# A nanobody at the surface of MazF

The starting design was a nanobody (VHH) of 124 residues, set against several strands and neighbouring loops of the mRNA interferase MazF from Flavobacteriaceae. All structures and outcomes described here were predicted by a model, and experiments might tell a different story.

Target sequence: MKKGDIMLIPFPFTNLKGTKRRPAVILYKGESDVIVSFITSKIVRGNTQDLLVQPDVANGLKKPSLIKTHKIATLETELIIGKIGAINKDQIHELNLKLKRILGL

Starting nanobody: QVQLVESGGGLVQPGGSLRLSCAASGFNFSEYIMNWVRQPPGKGLEWVSAILAFGGKPYYADSVEGRFTIIRDNDKKMVYLQMTSLKTEDTAVYYCARVSVGDDDDDDWGGDPEGQGTQVTVSS

Residues are numbered sequentially along each chain, without an antibody numbering scheme.

All three of the nanobody's binding loops, the CDRs, met the target. In CDR1, Glu31 and Ile33 made backbone hydrogen bonds with MazF Lys83, while Tyr32 lay against MazF Lys83 and Ile84. In CDR2, Leu52, Ala53 and Phe54 gathered around MazF Ile81. The long CDR3 placed Ser100 and Val101 by the target's Gly60 and Lys62, and Trp109 against its Arg21. A run of aspartates in that loop formed salt bridges with MazF Arg21, Arg22, Lys42, Lys62 and Lys63.

Each variant carried a single edit to the nanobody and was compared with the incumbent, the best design up to that point.

## CDR3 and CDR1 beside the target's basic residues

The first variant carried Trp109→Gly in CDR3, and the modelled interface deteriorated. The tryptophan had rested against MazF Arg21, a common pairing, since a broad aromatic ring suits arginine's flat charged group and its hydrocarbon stem. With glycine, the nanobody could not be placed reliably on the target. Lost contact surface and a more flexible loop were both plausible causes. The starting design remained the incumbent.

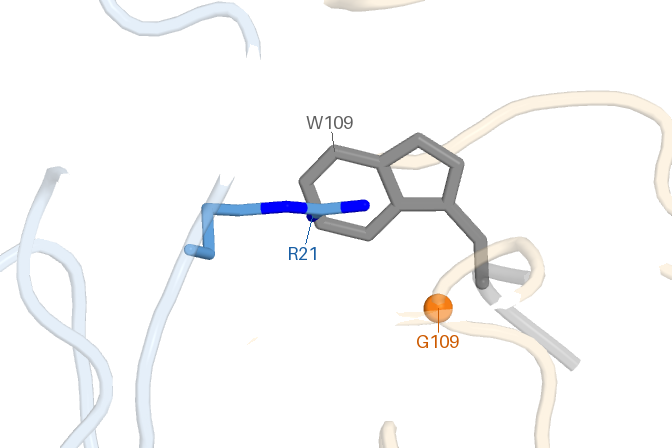
Trp109→Gly beside MazF Arg21, with the old side chain in gray, the new residue in orange and the target in blue. Dashes in these pictures mark polar contacts in a single prediction; the text follows the consensus of the predictions, so the two can differ.

With Asn28→Asp, in CDR1, the modelled interface improved. The asparagine had made no lasting contact with the target, whereas the aspartate lay against MazF Lys83 and formed a salt bridge with it. Nanobody Tyr32 also gained contact with MazF Gly85. Asparagine and aspartate are nearly the same size, so the benefit probably came from placing a negative charge within reach of the lysine. This variant became the incumbent.

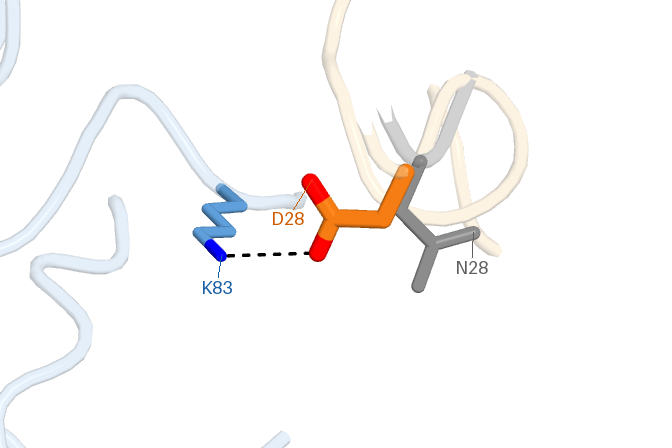
Asn28→Asp beside MazF Lys83.

Glu31→Asp, further along CDR1, left the modelled interface about the same. The shorter acid kept the contact and backbone hydrogen bond with MazF Lys83 but lost the glutamate's hydrogen bond to the backbone of MazF Met1, which apparently counted for little. Both acids sat near MazF Asp5, so shortening the side chain did not remove that meeting of like charges. The incumbent kept Glu31.

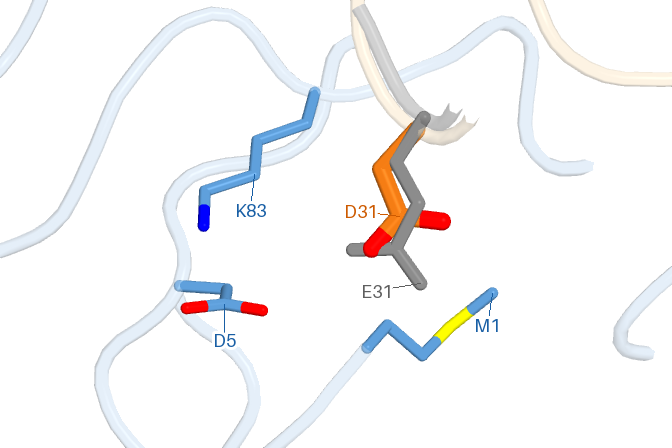
Glu31→Asp with MazF Met1, Asp5 and Lys83.

After Gly110→Pro, in CDR3, the modelled interface was essentially unchanged. The glycine had only grazed MazF Lys62, and the proline settled against it. Nanobody Asp108 gained a backbone hydrogen bond to MazF Arg21, and nanobody Asp112 a salt bridge with Lys62, while nanobody Val99 lost contact with MazF Ile84. The gains may have been offset by that loss or by the constraint proline puts on a backbone. The edit was not carried forward.

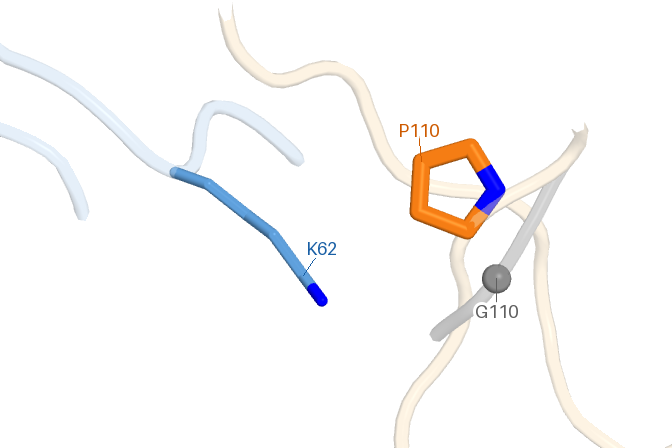
Gly110→Pro next to MazF Lys62.

Trp109→Asp made the modelled interface deteriorate sharply. The ring's contact with MazF Arg21 was given up, and no dependable arrangement of the complex emerged. An acid might seem a natural partner for arginine, but aspartate offers little surface and, here, added charge to an already very acidic loop. Together with the glycine variant, this suggested that the position needed bulk. Trp109 stayed.

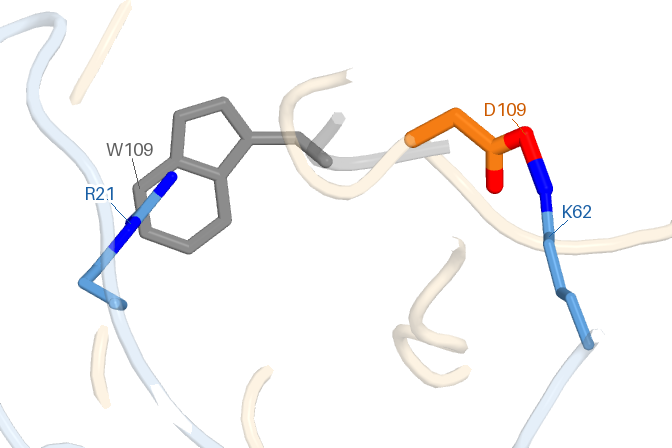
Trp109→Asp with MazF Arg21 and Lys62.

## CDR1 along the Lys83 strand

The modelled interface improved with Glu31→Tyr. The tyrosine preserved the backbone hydrogen bond with MazF Lys83 and lay against both that lysine and MazF Met1. The glutamate's hydrogen bond to Met1 disappeared, but so did its negative charge near MazF Asp5. A neutral ring probably suited this spot because it could cover the long methionine and lysine side chains without repelling the aspartate. The new incumbent carried Asp28 and Tyr31.

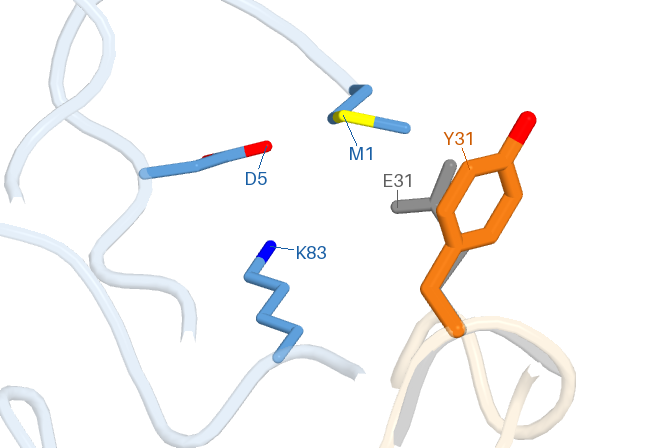
Glu31→Tyr among MazF Met1, Asp5 and Lys83.

At the neighbouring position, Tyr32→His caused a large deterioration in the modelled interface. The tyrosine had stretched along MazF Lys83, Ile84 and Gly85, and the histidine no longer reached Gly85. In CDR3, Asp104 also lost a backbone hydrogen bond to MazF Ser41 and its contact with MazF Lys42. The smaller, more polar ring may have changed how the whole nanobody was seated, which would account for losses in another loop. Tyr32 was retained.

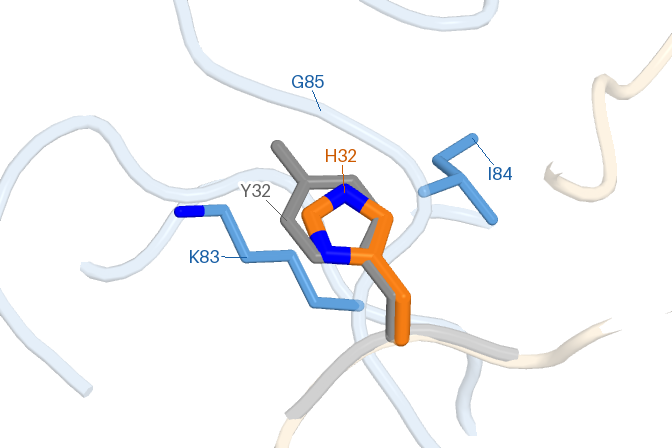
Tyr32→His along MazF Lys83, Ile84 and Gly85.

When the edit was Tyr31→His, the modelled interface deteriorated. Histidine maintained the backbone hydrogen bond and contact with MazF Lys83 but did not cover MazF Met1. Further away, nanobody Asp104 lost contact with MazF Lys42, and nanobody Asp107 lost its backbone hydrogen bond to MazF Arg21. Since histidine also avoids a negative charge near the target's Asp5, tyrosine's advantage seemed to lie at least partly in its reach to Met1. The incumbent was unchanged.

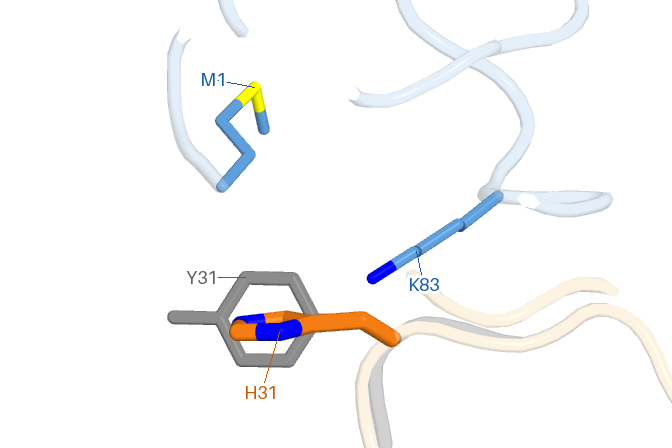
Tyr31→His with MazF Met1 and Lys83.

## Around the target's Leu8 and Arg21

Trp109→Gly was tried again, now alongside Asp28 and Tyr31, and the modelled interface deteriorated severely. Without the ring against MazF Arg21, the nanobody's placement was once more uncertain. The gains in CDR1 evidently could not make up for the missing tryptophan, and the edit was dropped.

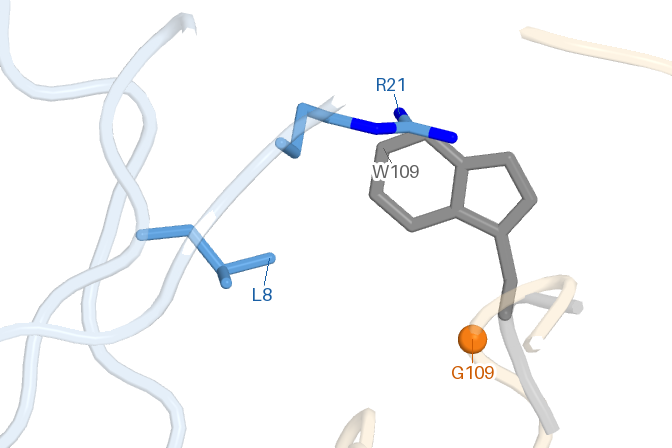
Trp109→Gly with MazF Leu8 and Arg21.

Ile33→Tyr, at the end of CDR1, brought a steep deterioration of the modelled interface. The isoleucine had nestled against MazF Leu8, Ile81 and Gly82, a nonpolar patch, while its backbone bonded to MazF Lys83. The tyrosine variant gave no trustworthy structure from which to read contacts. A long, rigid ring with a polar tip may have fitted poorly where a compact side chain had been. Ile33 stayed in place.

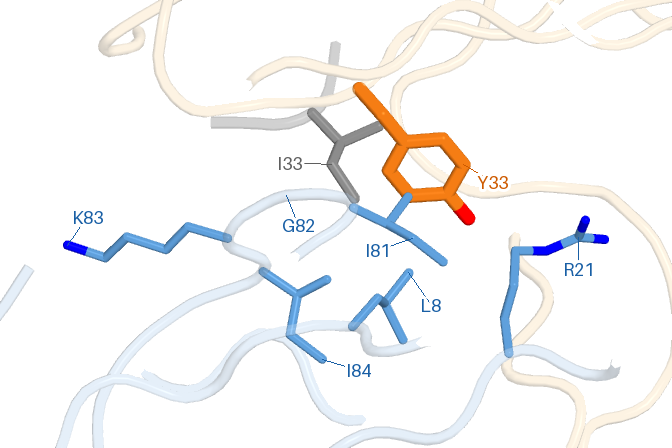
Ile33→Tyr with MazF Leu8, Arg21 and Ile81 through Ile84.

With Ile33→Arg, the modelled interface deteriorated greatly. The isoleucine's fit against MazF Leu8, Ile81 and Gly82 was lost, and the prediction settled on no convincing alternative. Arginine is long, and its charge is costly to remove from water, so it was probably ill suited to this greasy patch on a largely basic face. The incumbent stood.

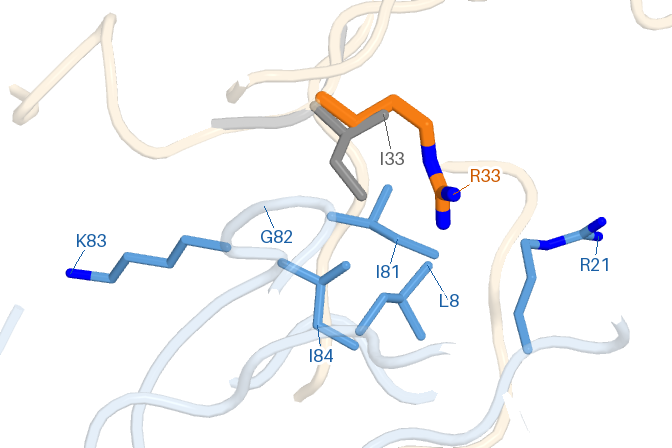
Ile33→Arg, with the variant laid onto the earlier design's pose, near MazF Leu8, Arg21 and Ile81 through Ile84.

## CDR3 against the Gly60 loop

The next variant, Ser100→Asp, showed a marked deterioration in the modelled interface. The serine had fitted against MazF Gly60 and Lys62, but with aspartate the complex could not be modelled with confidence. Although the lysine offered an opposite charge, a larger, charged group may have been hard to accommodate where the two backbones approached closely enough to bond through nanobody Val101. Ser100 was kept.

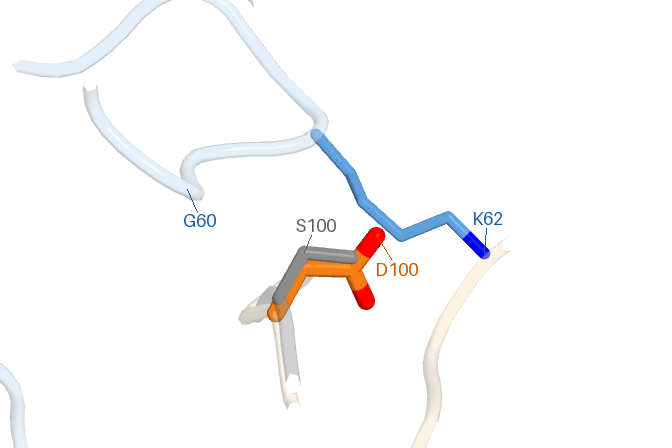
Ser100→Asp beside MazF Gly60 and Lys62.

Val101→Leu lengthened the adjacent side chain, and the modelled interface deteriorated. The valine had touched MazF Leu8, Pro23 and Ile84. Of these, leucine kept only Pro23, although the backbone hydrogen bonds with MazF Gly60 and Lys62 survived. Nanobody Asp103 gained a hydrogen bond to MazF Ser41, while its neighbour Asp104 lost hydrogen bonds to that serine and contact with MazF Lys42. Both side chains are hydrophobic, so valine's shorter shape, branched close to the backbone, seemed to be what mattered. The edit was set aside.

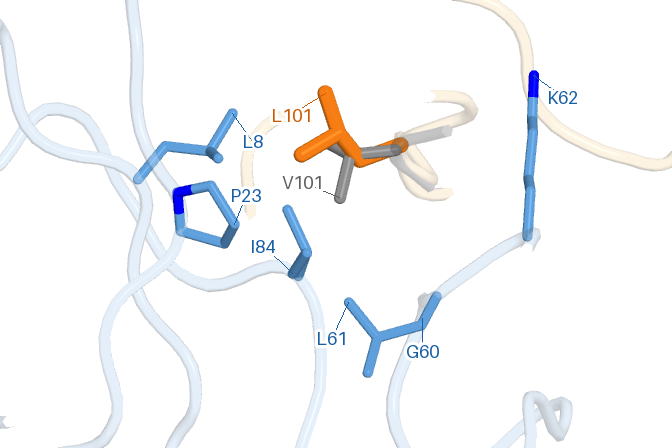
Val101→Leu among MazF Leu8, Pro23, Gly60 through Lys62, and Ile84.

## The Ile81 patch and the edges of the interface

With Leu52→Gly, in CDR2, the modelled interface improved greatly. The leucine had leaned on MazF Ile81, which the glycine scarcely reached. The gains appeared in CDR3, where Trp109 now contacted MazF Leu8 and Ile81, and Asp104 drew up against MazF Ser41. In CDR1, Asp28 lost its close packing with MazF Lys83 but kept the salt bridge, and it no longer sat near the like charge of MazF Asp5.

A likely reading was that removing the leucine made room for the tryptophan to reach the nonpolar patch. A side chain can touch the target and still obstruct a better contact from another loop. Gly52 joined Asp28 and Tyr31 in the incumbent.

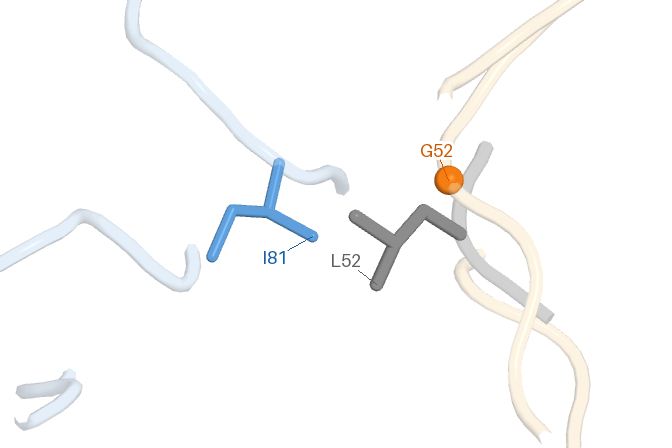
Leu52→Gly beside MazF Ile81.

On this background, Ile33→Phe made the modelled interface deteriorate. Phenylalanine met the same MazF residues as isoleucine, Leu8, Ile81 and Gly82, and kept the backbone bond with Lys83. Nanobody Asp105 and Asp108 gained salt bridges with MazF Lys20 and Lys62, respectively. However, the nanobody's Trp109 parted from MazF Leu8, its Ser100 parted from MazF Gly60, its Asp107 lost the backbone bond to MazF Arg21, and its Asp28 came near MazF Asp5 again. The ring may have crowded the tryptophan, at a cost the new salt bridges did not repay. Ile33 remained.

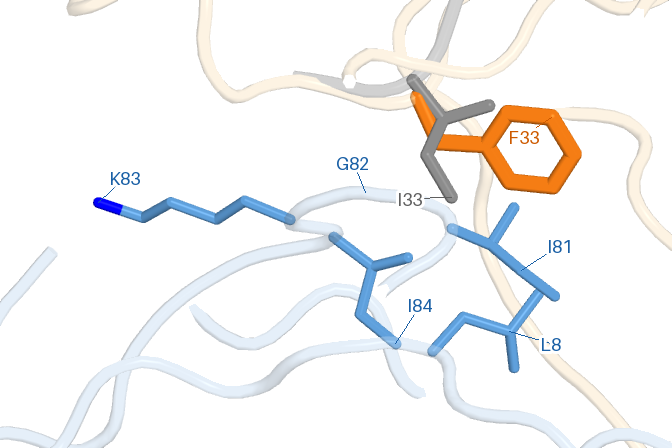
Ile33→Phe with MazF Leu8 and Ile81 through Ile84.

The modelled interface held roughly steady after Tyr59→Met, on the strand leading out of CDR2. The tyrosine had touched MazF Ile81, and the methionine made no persistent contact with the target. That contact seemed dispensable, perhaps because nanobody Ile33 and Trp109 already covered the same residue. The incumbent kept Tyr59.

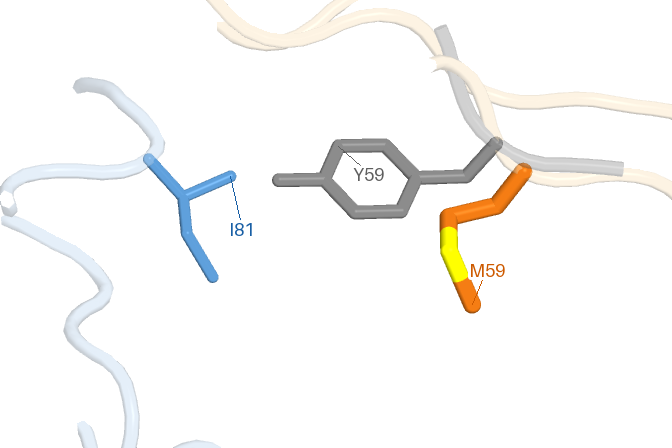
Tyr59→Met near MazF Ile81.

Ile33→Gly was followed by a large deterioration of the modelled interface. The contacts with MazF Leu8, Ile81 and Gly82 went with the side chain, and the backbone hydrogen bond switched from MazF Lys83 to Ile81. The rest of CDR1 loosened too: Asp28 lost its salt bridge with MazF Lys83, Tyr31 its packing against that lysine, and Tyr32 its contact with MazF Ile84. Nanobody Val101 did gain contact with MazF Lys62. The isoleucine appeared to hold CDR1 in register along the target strand, and it was retained.

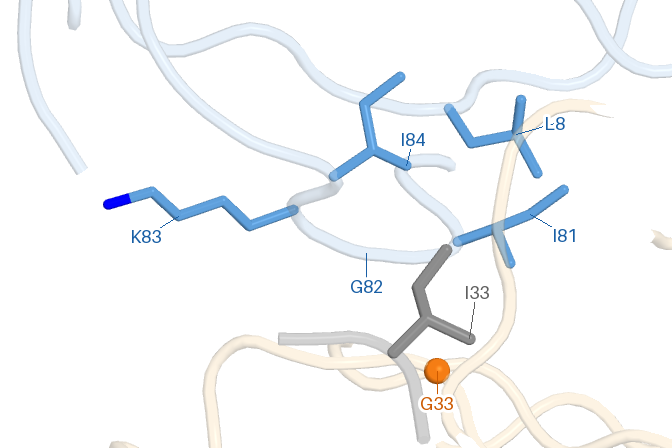
Ile33→Gly with MazF Leu8 and Ile81 through Ile84.

At the base of CDR3, Arg98→Trp caused the modelled interface to deteriorate. The arginine had only brushed MazF Val57, and the tryptophan found no stable partner on the target. Elsewhere, the salt bridge from nanobody Asp28 to MazF Lys83 disappeared, as did the contacts of nanobody Tyr32 with MazF Gly85 and nanobody Ser100 with MazF Gly60. Direct contacts explained little here, so the arginine may have helped to position the loops. The edit was not kept.

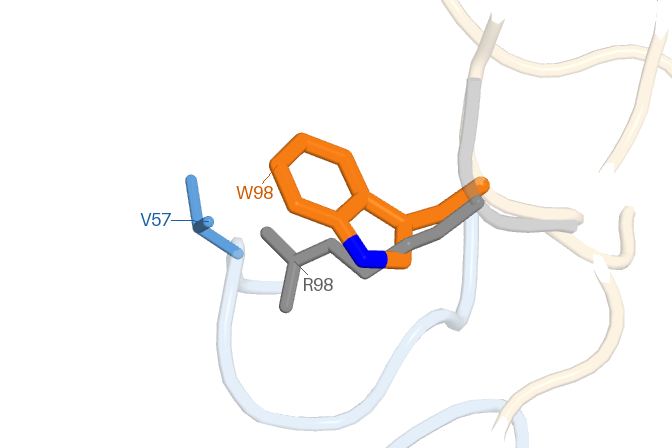
Arg98→Trp near MazF Val57.

Ile33→Tyr was repeated with Gly52 in place, and the modelled interface deteriorated sharply. This time the tyrosine could be placed, and like isoleucine it touched MazF Leu8, Ile81 and Gly82 and bonded to the backbone of Lys83. In CDR3, however, Asp104 lost its packing against MazF Ser41 and Lys42, and Asp107 lost its backbone bond to MazF Arg21. The ring seemed to fit at that loop's expense. Its hydroxyl might explain why it fared worse than phenylalanine, though the contacts did not establish this. The incumbent held.

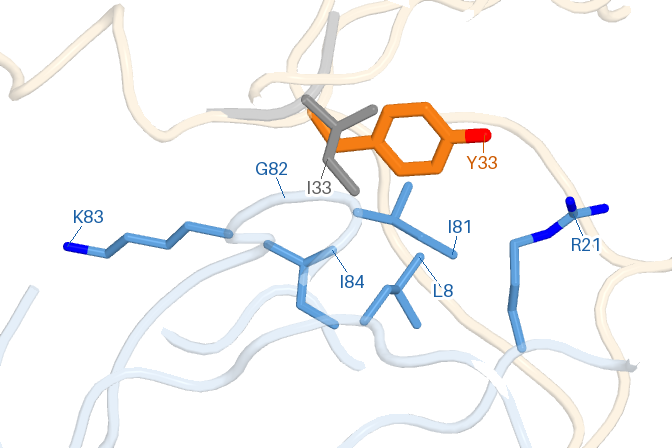
Ile33→Tyr beside MazF Leu8, Arg21 and Ile81 through Ile84.

## The interface as a whole

The best design overall carried Asn28→Asp, Glu31→Tyr and Leu52→Gly. Its modelled interface was greatly improved over the start and was predicted with confidence.

Final nanobody: QVQLVESGGGLVQPGGSLRLSCAASGFDFSYYIMNWVRQPPGKGLEWVSAIGAFGGKPYYADSVEGRFTIIRDNDKKMVYLQMTSLKTEDTAVYYCARVSVGDDDDDDWGGDPEGQGTQVTVSS

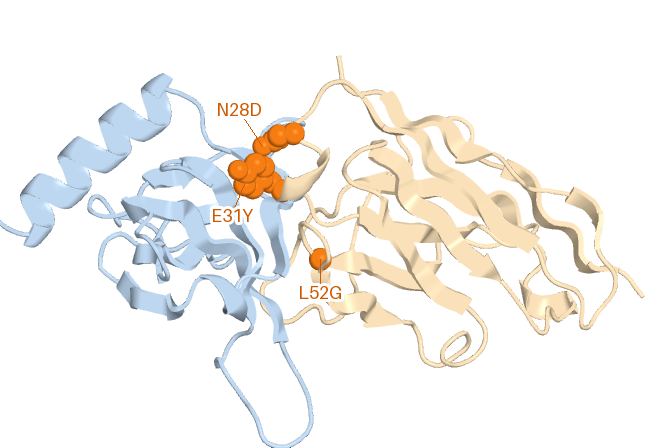
The whole final complex, with MazF in pale blue, the nanobody in pale orange and the side chains that differ from the start as orange spheres.

The predictions favored a binder that paired its backbone with MazF at Ile81 and Lys83 and at Gly60 and Lys62, and that covered the nonpolar surface of Leu8, Pro23, Ile81 and Ile84. On the nanobody, this called for compact, branched hydrophobic side chains at Ile33 and Val101, a small neutral one at Ser100, and a large aromatic one at Trp109. Glycine was preferred to leucine at 52, apparently because it left room for that tryptophan.

Around this core, the predictions favored tyrosines at nanobody positions 31 and 32, reaching the target's Met1 and Gly85, and an acid at 28 to meet its Lys83. The CDR3 aspartates 103, 104, 105 and 107 were never edited, but they engaged the basic and polar surface of MazF Arg21, Arg22, Thr40 through Lys42, and Lys63.

The changes to avoid, as modelled, were a ring, an arginine or a glycine at nanobody position 33, a small residue at 109, an acid at 100, a longer side chain at 101, histidine in place of either CDR1 tyrosine, and tryptophan at 98. Although this face of MazF was rich in positive charge, an added acid was predicted to help only at 28, where it displaced no existing contact. Where a side chain already fitted closely, the predictions favored shape over extra charge.